# A nanobody against a glutamyl-tRNA reductase dimerisation domain protein

The starting design was a 115-residue nanobody modelled on a helical surface of its target, a tetrapyrrole biosynthesis glutamyl-tRNA reductase dimerisation domain-containing protein from Haloferacaceae. All structures and binding outcomes here were predictions, with no experimental measurements behind them.

Target sequence: MTDLSPDVHAVLTQLLDEAREHVRAGDSETAYELVETGETVTKNKVPAGELKARLLHGWAELPSLVEHDPAVATEYLQSMQRLLDEQSG

Starting nanobody: EVQLVESGGGLVQAGESLRLSCAASGSISSSAIYGWYRQPPGKQREGVAAILLFNITVYAESVKGRFAISKANAKNTVYLQMNSLRPEDTAVYYCKVIQSRSGYWGQGTQVTVSS

Predicted structure:
């Protein structure tokens, strides 16, 4: 069980969902903005540990995936959501 | 549909402050993300600040400690308090609202900081 605050969990969920929606819509610029925001929230608000490290890795990989492989990017965002839910619940 | 109206821009001297406002109207989700962006002369638009659920805020490194984003929930209005302004803060400032499948931009407000 992680000690991730429910508010931070909800914000990260929102960012992952919005990023996925904008990738699907072909709005890569908004997707990049959301990914950058997610990385910053993770750095500032997620406690040190495995969840933080894995989320930061995921955020760092996403810009290339959004640019080159949008379908893979949406799957990757979903896997990050599953990671977040598993670690918090 | 969402409409955004920015105000508060102008010409100021370095070291002075300005407060930008962004009034949002239309069908706005309670979970919408509000952000301020700026486009300096001859450069690409860049993120400045965002306010998320639970008033979680993020800032660009270049403005941390000088700018503050806030939201008046009852008014659907977001503010950007800009203190200790510098000539490099000169830009057109844009408000953006991001919600499911949509990003909405305001028309922008010019901020000019002279030395």
């Amino acid at each position: 069980m992680t000690d991730l605050s429910p508010d931070v969990h909800a914000v990260l969920t929102q960012l992952l969902d919005e990023a996925r929606e904008h990738v699907r819509a072909g709005d890569s610029e908004t997707a990049y903005e959301l990914v950058e925001t997610g990385e910053t929230v993770t750095k500032n608000k997620v406690p040190a540990g495995e969840l933080k490290a894995r989320l930061l890795h995921g955020w760092a990989e996403l810009p290339s995936l959004v640019e080159h492989d949008p379908a893979v990017a949406t799957e990757y965002l979903q896997s990050m959501q599953r990671l977040l839910d598993e670690q918090s619940g | 549909e969402v409409q955004l109206v920015e105000s508060g821009g102008g010409l100021v001297q370095a070291g002075e402050s300005l407060r930008l406002s962004c009034a949002a109207s239309g069908s706005i989700s309670s979970s919408a993300i509000y952000g301020w962006y700026r486009q300096p002369p001859g450069k690409q638009r860049e993120g400045v600040a965002a306010i998320l659920l639970f008033n979680i805020t993020v800032y660009a490194e270049s403005v941390k400690g000088r700018f503050a984003i806030s939201k008046a929930n009852a008014k659907n209005t977001v503010y950007l308090q800009m203190n200790s302004l510098r000539p490099e803060d000169t830009a057109v400032y844009y408000c953006k609202v991001i919600q499911s499948r949509s990003g909405y931009w305001g028309q922008g407000t010019q901020v000019t900081v002279s030395s």

Residues were numbered sequentially along each chain, without an antibody numbering scheme. In the binder's CDR1 loop, S31 and I33 met target Q14. CDR2 laid hydrophobic L52, L53, F54, I56 and V58 across a patch that included target A10, V11, Q14, T37 and V41. In CDR3, I98 rested on target H22, T30 and L34, the S100 backbone hydrogen-bonded to target E18, and K96 and R101 formed salt bridges with target E33 and E21, respectively. Framework residue Y37 also lay against target E33.

Every mutation was in the binder, and each mutant was built from and compared with the best design so far, called the reference.

## CDR2 and the surface around target V11

The first mutant combined A32H, at a CDR1 position without steady target contact, with L53Y, whose leucine had leaned on target Q14. It was expected to show far weaker binding than the reference and was dropped. It could not be placed reliably on the target. Either larger ring might have crowded the loops, but their effects could not be separated.

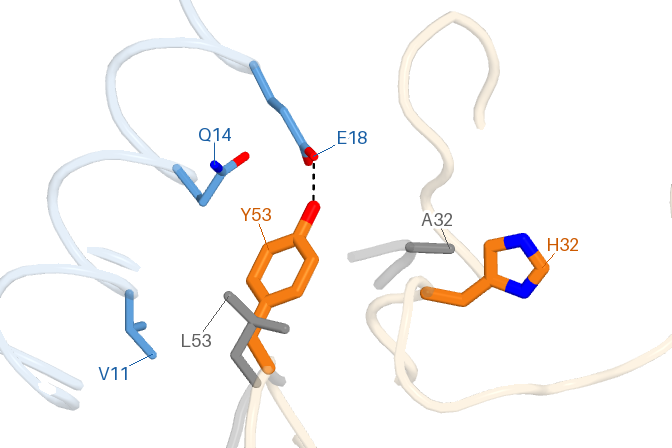
L53Y and A32H near target V11, Q14 and E18, with old side chains gray, new ones orange and target residues blue. Only one of the repeated predictions is pictured each time, with dashes for its possible hydrogen bonds; the discussion ignores those that don't recur across predictions.

L52P replaced a leucine that sat against target V11 and T37. This mutant performed worse than the reference in the prediction. No dependable binding arrangement emerged. Proline has less reach than leucine and restricts the backbone, so it may have cost both packing and loop shape.

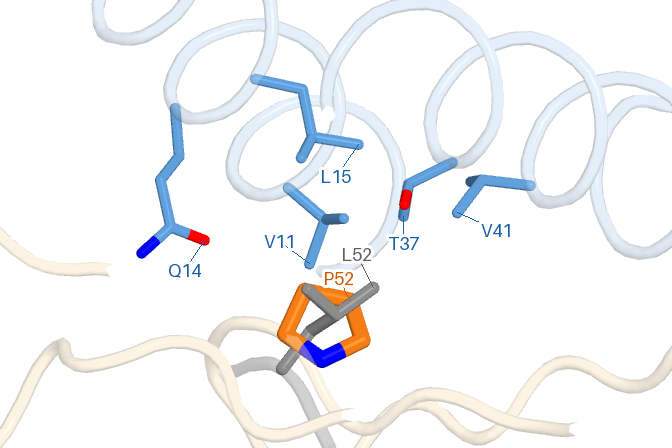
L52P beside target V11, L15 and T37.

F54L changed the ring that covered target D7 and A10. On this prediction, it made binding about the same, and F54 stayed. Leucine touched only target D7, while the backbone of binder L53 gained a hydrogen bond to target Q14, perhaps offsetting the lost packing.

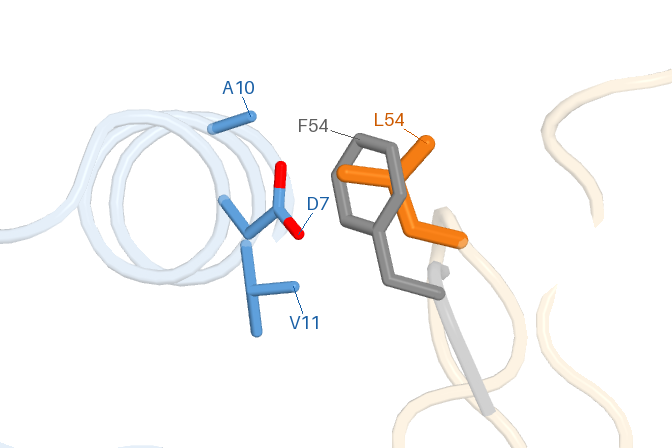
F54L beside target D7, A10 and V11.

## The polar stretch from target Q14 to H22

L53Y was next paired with S100A, altering the leucine on target Q14 and the CDR3 serine whose backbone bonded to target E18. The mutant was predicted to lose a great deal of affinity. Its position on the target was uncertain. Both mutants carrying Y53 had fared badly, which cast suspicion on the tyrosine without isolating it.

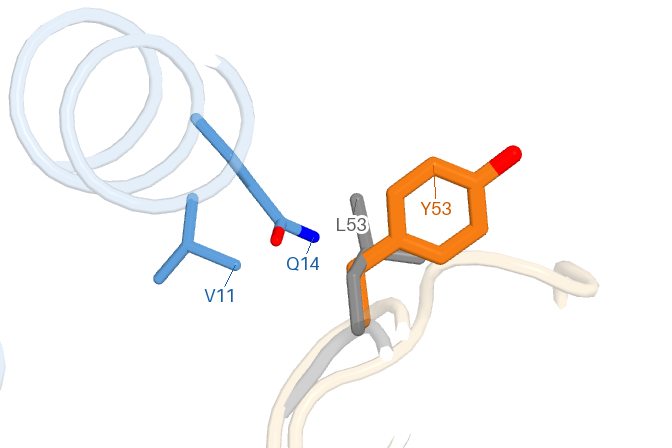
L53Y near target V11 and Q14.

S100G, made alone, removed the side chain at that same backbone contact with target E18. The mutant was expected to bind more strongly and became the reference. The glycine backbone bonded to target H22, and binder L53 eased away from target Q14. Glycine permits backbone angles that other residues disfavor, which probably helped CDR3 settle against the helix.

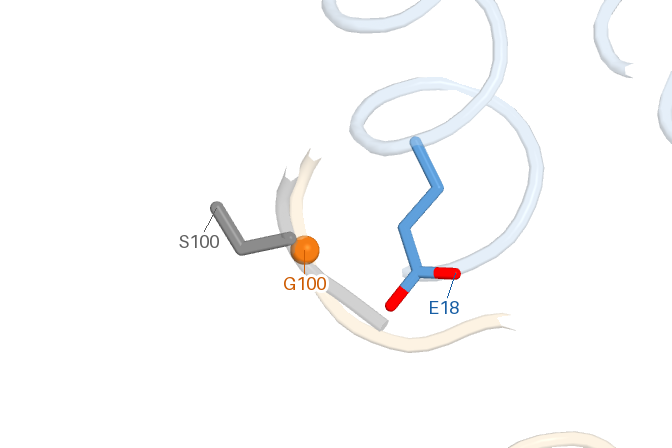
S100G near target E18.

I28V and N53-producing L53N came together, the first at a CDR1 site with no stable contact, the second at a leucine now only grazing target V11 and Q14. The modelled mutant performed far better than the reference, and both mutations were kept. V28 still made no steady contact and N53 remained marginal, so their contacts did not explain the gain. A small polar residue may have suited this rim, but neither mutation could be credited alone.

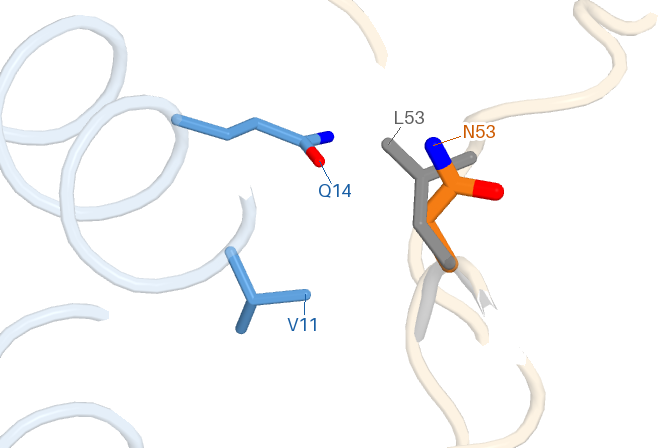
L53N near target V11 and Q14.

## Packing around target L15 and L34

L52F enlarged the leucine now touching target V11, L15 and T37, while I98V shortened the isoleucine on target T30 and L34. On this prediction, the pair made binding much weaker. No trustworthy complex was obtained. Crowding at one site and a gap at the other were both plausible.

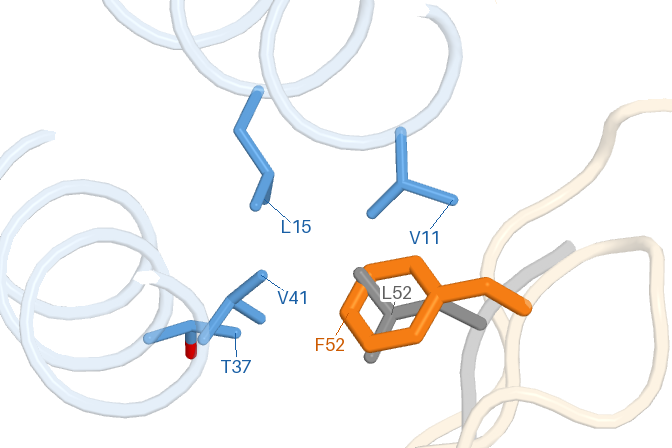
L52F among target V11, L15, T37 and V41.

N53S changed the asparagine skimming target V11 and Q14, and I98F put a ring at the contact with target T30 and L34. The mutant was computed to lose much affinity. S53 hydrogen-bonded to target Q14, and F98 reached target T30, E33 and L34. CDR2 picked up contacts with target V41, N44 and K45, but binder L52 left target T37, binder G100 lost a bond it had made to target E18, and binder R101 stopped packing against target E21. The ring may have shifted the whole binder, so that new contacts came at the expense of more useful ones.

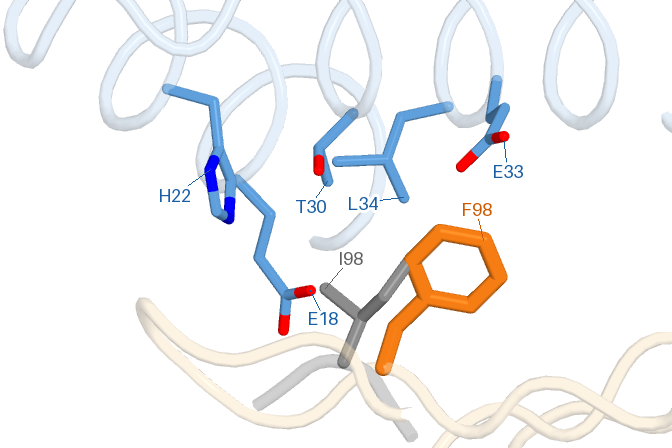
I98F beside target T30, E33 and L34.

L52F was then made alone, at the contact with target V11, L15 and T37. Its expected binding was far weaker than that of the reference. The binder again found no reliable placement. Phenylalanine was thus sufficient for a large loss, probably because its broad, rigid ring did not fit between the helices.

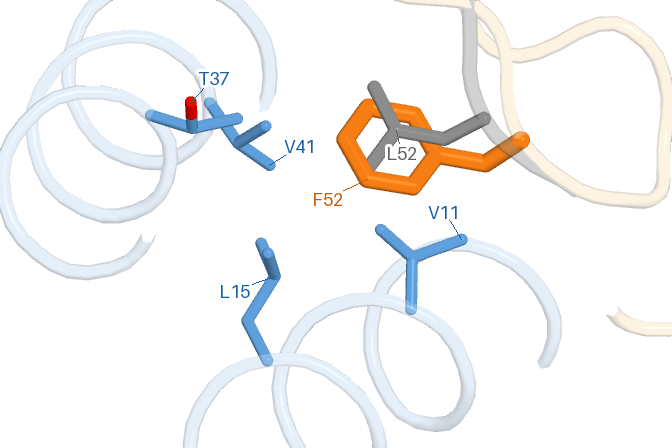
L52F alone, with target V11, L15, T37 and V41.

V58L lengthened the valine on target T40 and V41, and I98M replaced the isoleucine on target T30 and L34. In the prediction, this mutant performed far worse than the reference. Its contacts could not be assigned with confidence. Both mutations preserved hydrophobicity but removed a branch next to the backbone, suggesting that shape mattered at one or both sites.

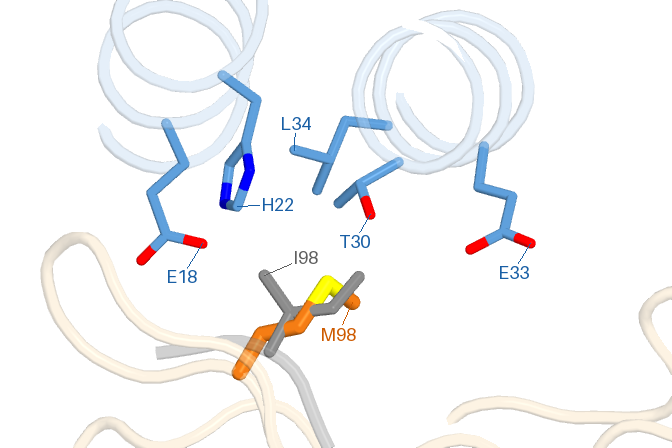
I98M beside target H22, T30 and L34.

## The edges of the interface

I33P altered the CDR1 residue against target Q14, and G103R altered a CDR3 glycine that brushed target H22. Together they were predicted to make binding much weaker. No well-defined complex resulted. Proline could have distorted CDR1, or arginine could have been too large for its site.

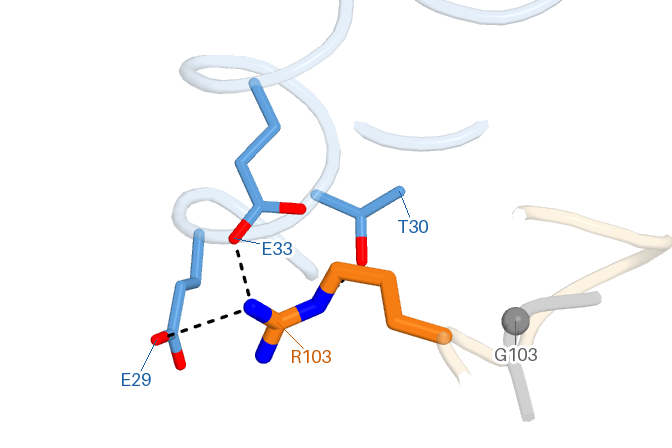
G103R near target E29, T30 and E33.

N53E added a charge at the light contact with target V11 and Q14, while R101Y replaced the arginine paired with target E21. The mutant was predicted to lose affinity heavily. E53 scarcely reached target V11, and Y101 lay against target E21 without a salt bridge. Both mutations made the binder more negative, which likely suited this acidic target poorly.

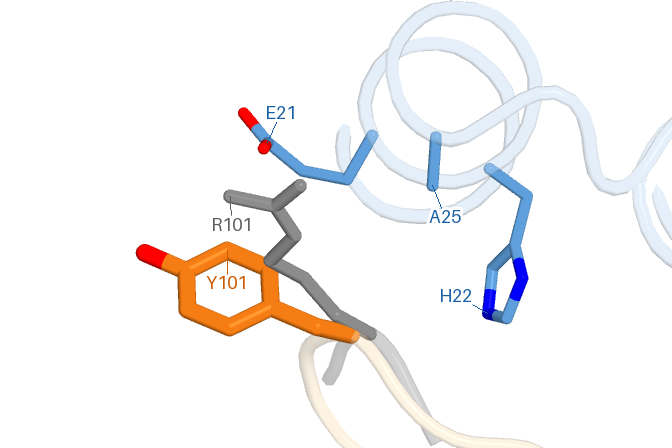
R101Y beside target E21, H22 and A25.

F54L returned alongside Y59W in CDR2. The phenylalanine had covered target D7, A10 and V11, whereas the tyrosine had hardly met target T40. The mutant was expected to bind far more weakly than the reference. L54 retained only target D7, while W59 packed against target N44 and bonded to it through the backbone. F54L had been neutral earlier, which pointed toward the tryptophan, although the reference had since changed.

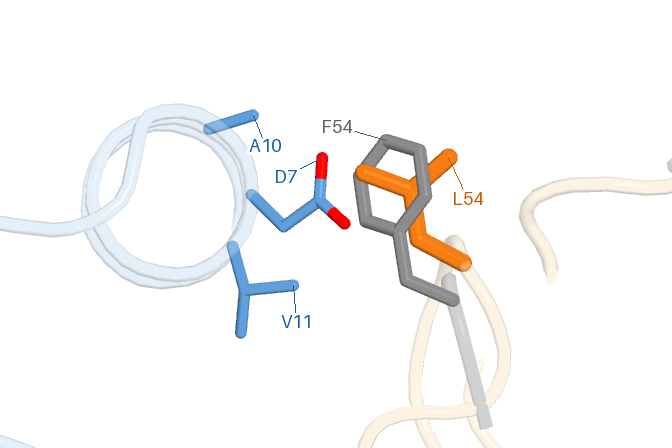
F54L with target D7, A10 and V11.

Y59S trimmed that tyrosine near target T40, and G103A added a methyl group to the glycine near target H22. The modelled mutant performed better and became the reference. S59 had no steady contact, and A103 lightly touched target H22, D27 and T30. Less bulk at binder position 59 or a closer fit at 103 might have helped, but such faint contacts settled little.

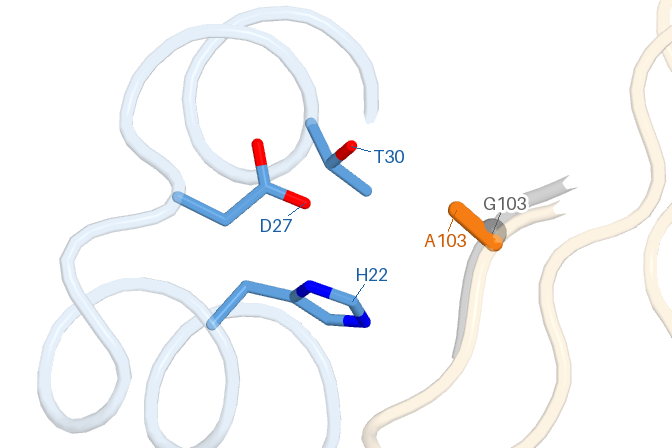
G103A near target H22, D27 and T30.

## CDR1 and CDR2 around target Q14 and T37

L52Q made the residue on target V11, L15 and T37 polar, while N53L restored leucine at the fringe of target V11 and Q14. On this prediction, the pair made binding far weaker. Q52 held only target V11, and L53 stayed peripheral. Binder V58 traded target V41 for T37, while binder I56 and K96 lost packing with target D7 and E33, respectively. An amide probably suited the hydrophobic patch poorly, though reversing L53N may also have contributed.

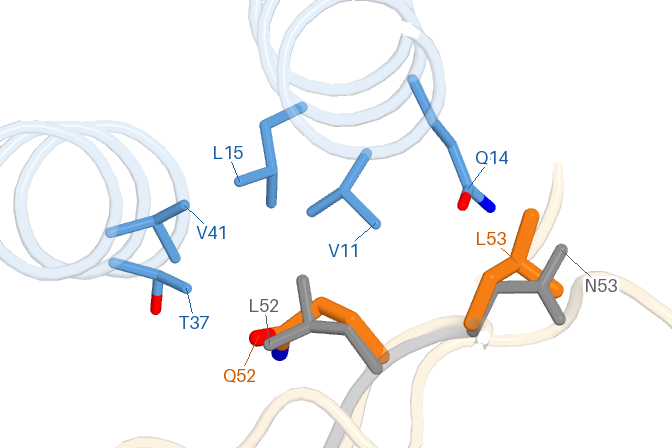
L52Q and N53L near target V11, Q14, L15 and T37.

L52M changed the same leucine on target V11, L15 and T37, and Q99H changed a CDR3 glutamine just reaching target E18. The mutant was predicted to keep roughly the affinity of the reference and was not adopted. M52 preserved the leucine's contacts and added target V41, while H99 grazed target Q14 and E18. A flexible, nonpolar chain apparently could adapt to the space that leucine filled.

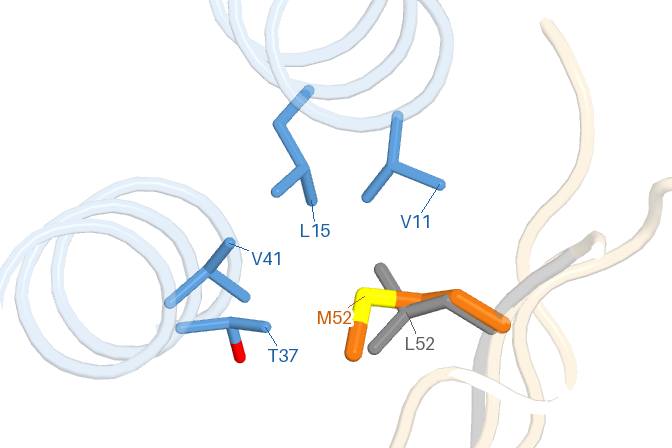
L52M among target V11, L15, T37 and V41.

S31G changed the serine whose backbone bonded to target Q14, and S59R changed one with no lasting contact. The mutant was expected to bind more weakly than the reference. G31 kept the bond, and R59 only skimmed target T40. The contacts offered no clear cause, though a looser CDR1 or renewed bulk at binder position 59 was possible.

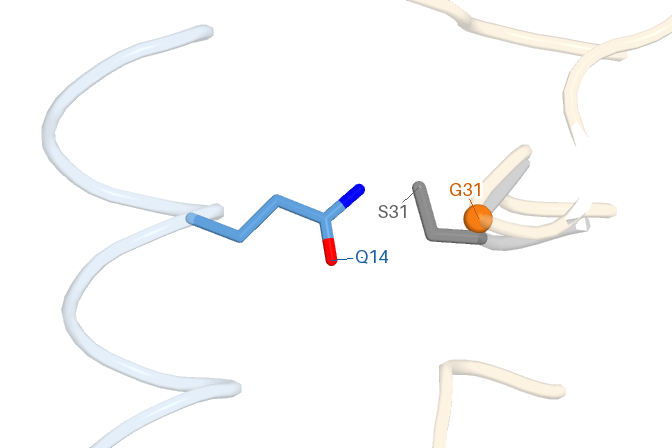
S31G beside target Q14.

I33M replaced the isoleucine resting on target Q14. The modelled mutant performed on par with the reference, so I33 stayed. Methionine lay against target T37 instead, seemingly exchanging one contact for another of similar worth.

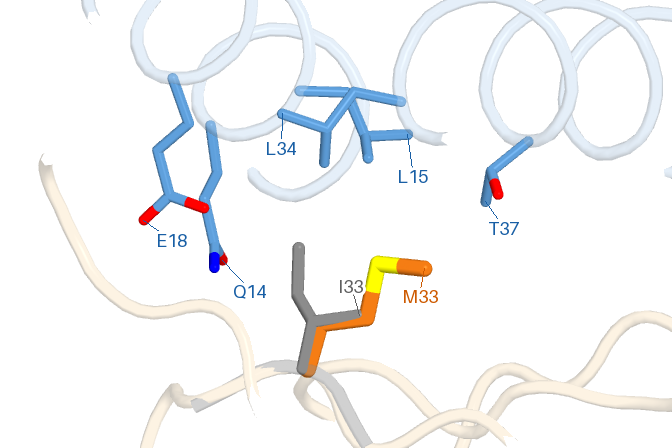
I33M near target Q14, L15 and T37.

## The whole interface

The best design carried I28V, L53N, Y59S, S100G and G103A. It was predicted to bind far better than the starting nanobody, with a confidently modelled interface.

Final nanobody: EVQLVESGGGLVQAGESLRLSCAASGSVSSSAIYGWYRQPPGKQREGVAAILNFNITVSAESVKGRFAISKANAKNTVYLQMNSLRPEDTAVYYCKVIQGRSAYWGQGTQVTVSS

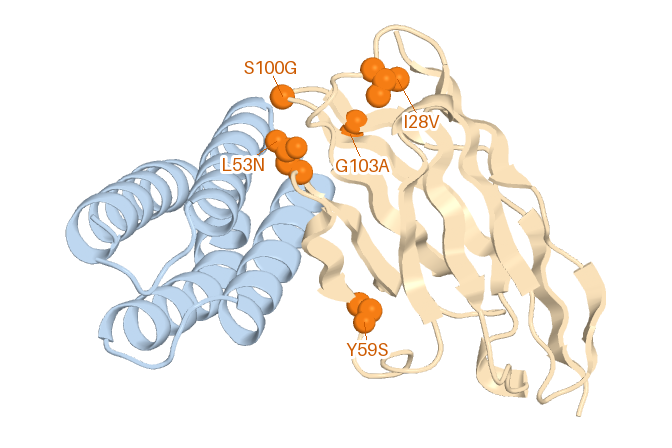
The final complex, with the target pale blue, the binder pale orange and side chains that differ from the start as orange spheres.

The predictions favored a closely fitted hydrophobic core, with binder L52 on target V11, L15 and T37, binder F54 and I56 around target D7 and V11, binder V58 on target T40 and V41, and binder I98 on target T30 and L34. Binder position 52 accepted leucine or methionine, as position 33 accepted isoleucine or methionine. Valine at 58 and isoleucine at 98 remained the safest choices, although their replacements were tested only in pairs.

Polar contacts surrounded this core. Binder K96 and Y37 engaged target E33, framework R45 formed a salt bridge with target E29, and binder R101 lay against target E21. Backbone hydrogen bonds joined binder S31 to target Q14 and binder G100 to target E18 and H22.

At the binder's edges, the predictions favored small residues: glycine at 100 and, with less certain individual credit, asparagine at 53, serine at 59 and alanine at 103. They disfavored proline or phenylalanine at 52. Paired mutations also warned against a polar residue there, bulky residues at 53, 59, 98 or 103, and a more negative charge facing this acidic target.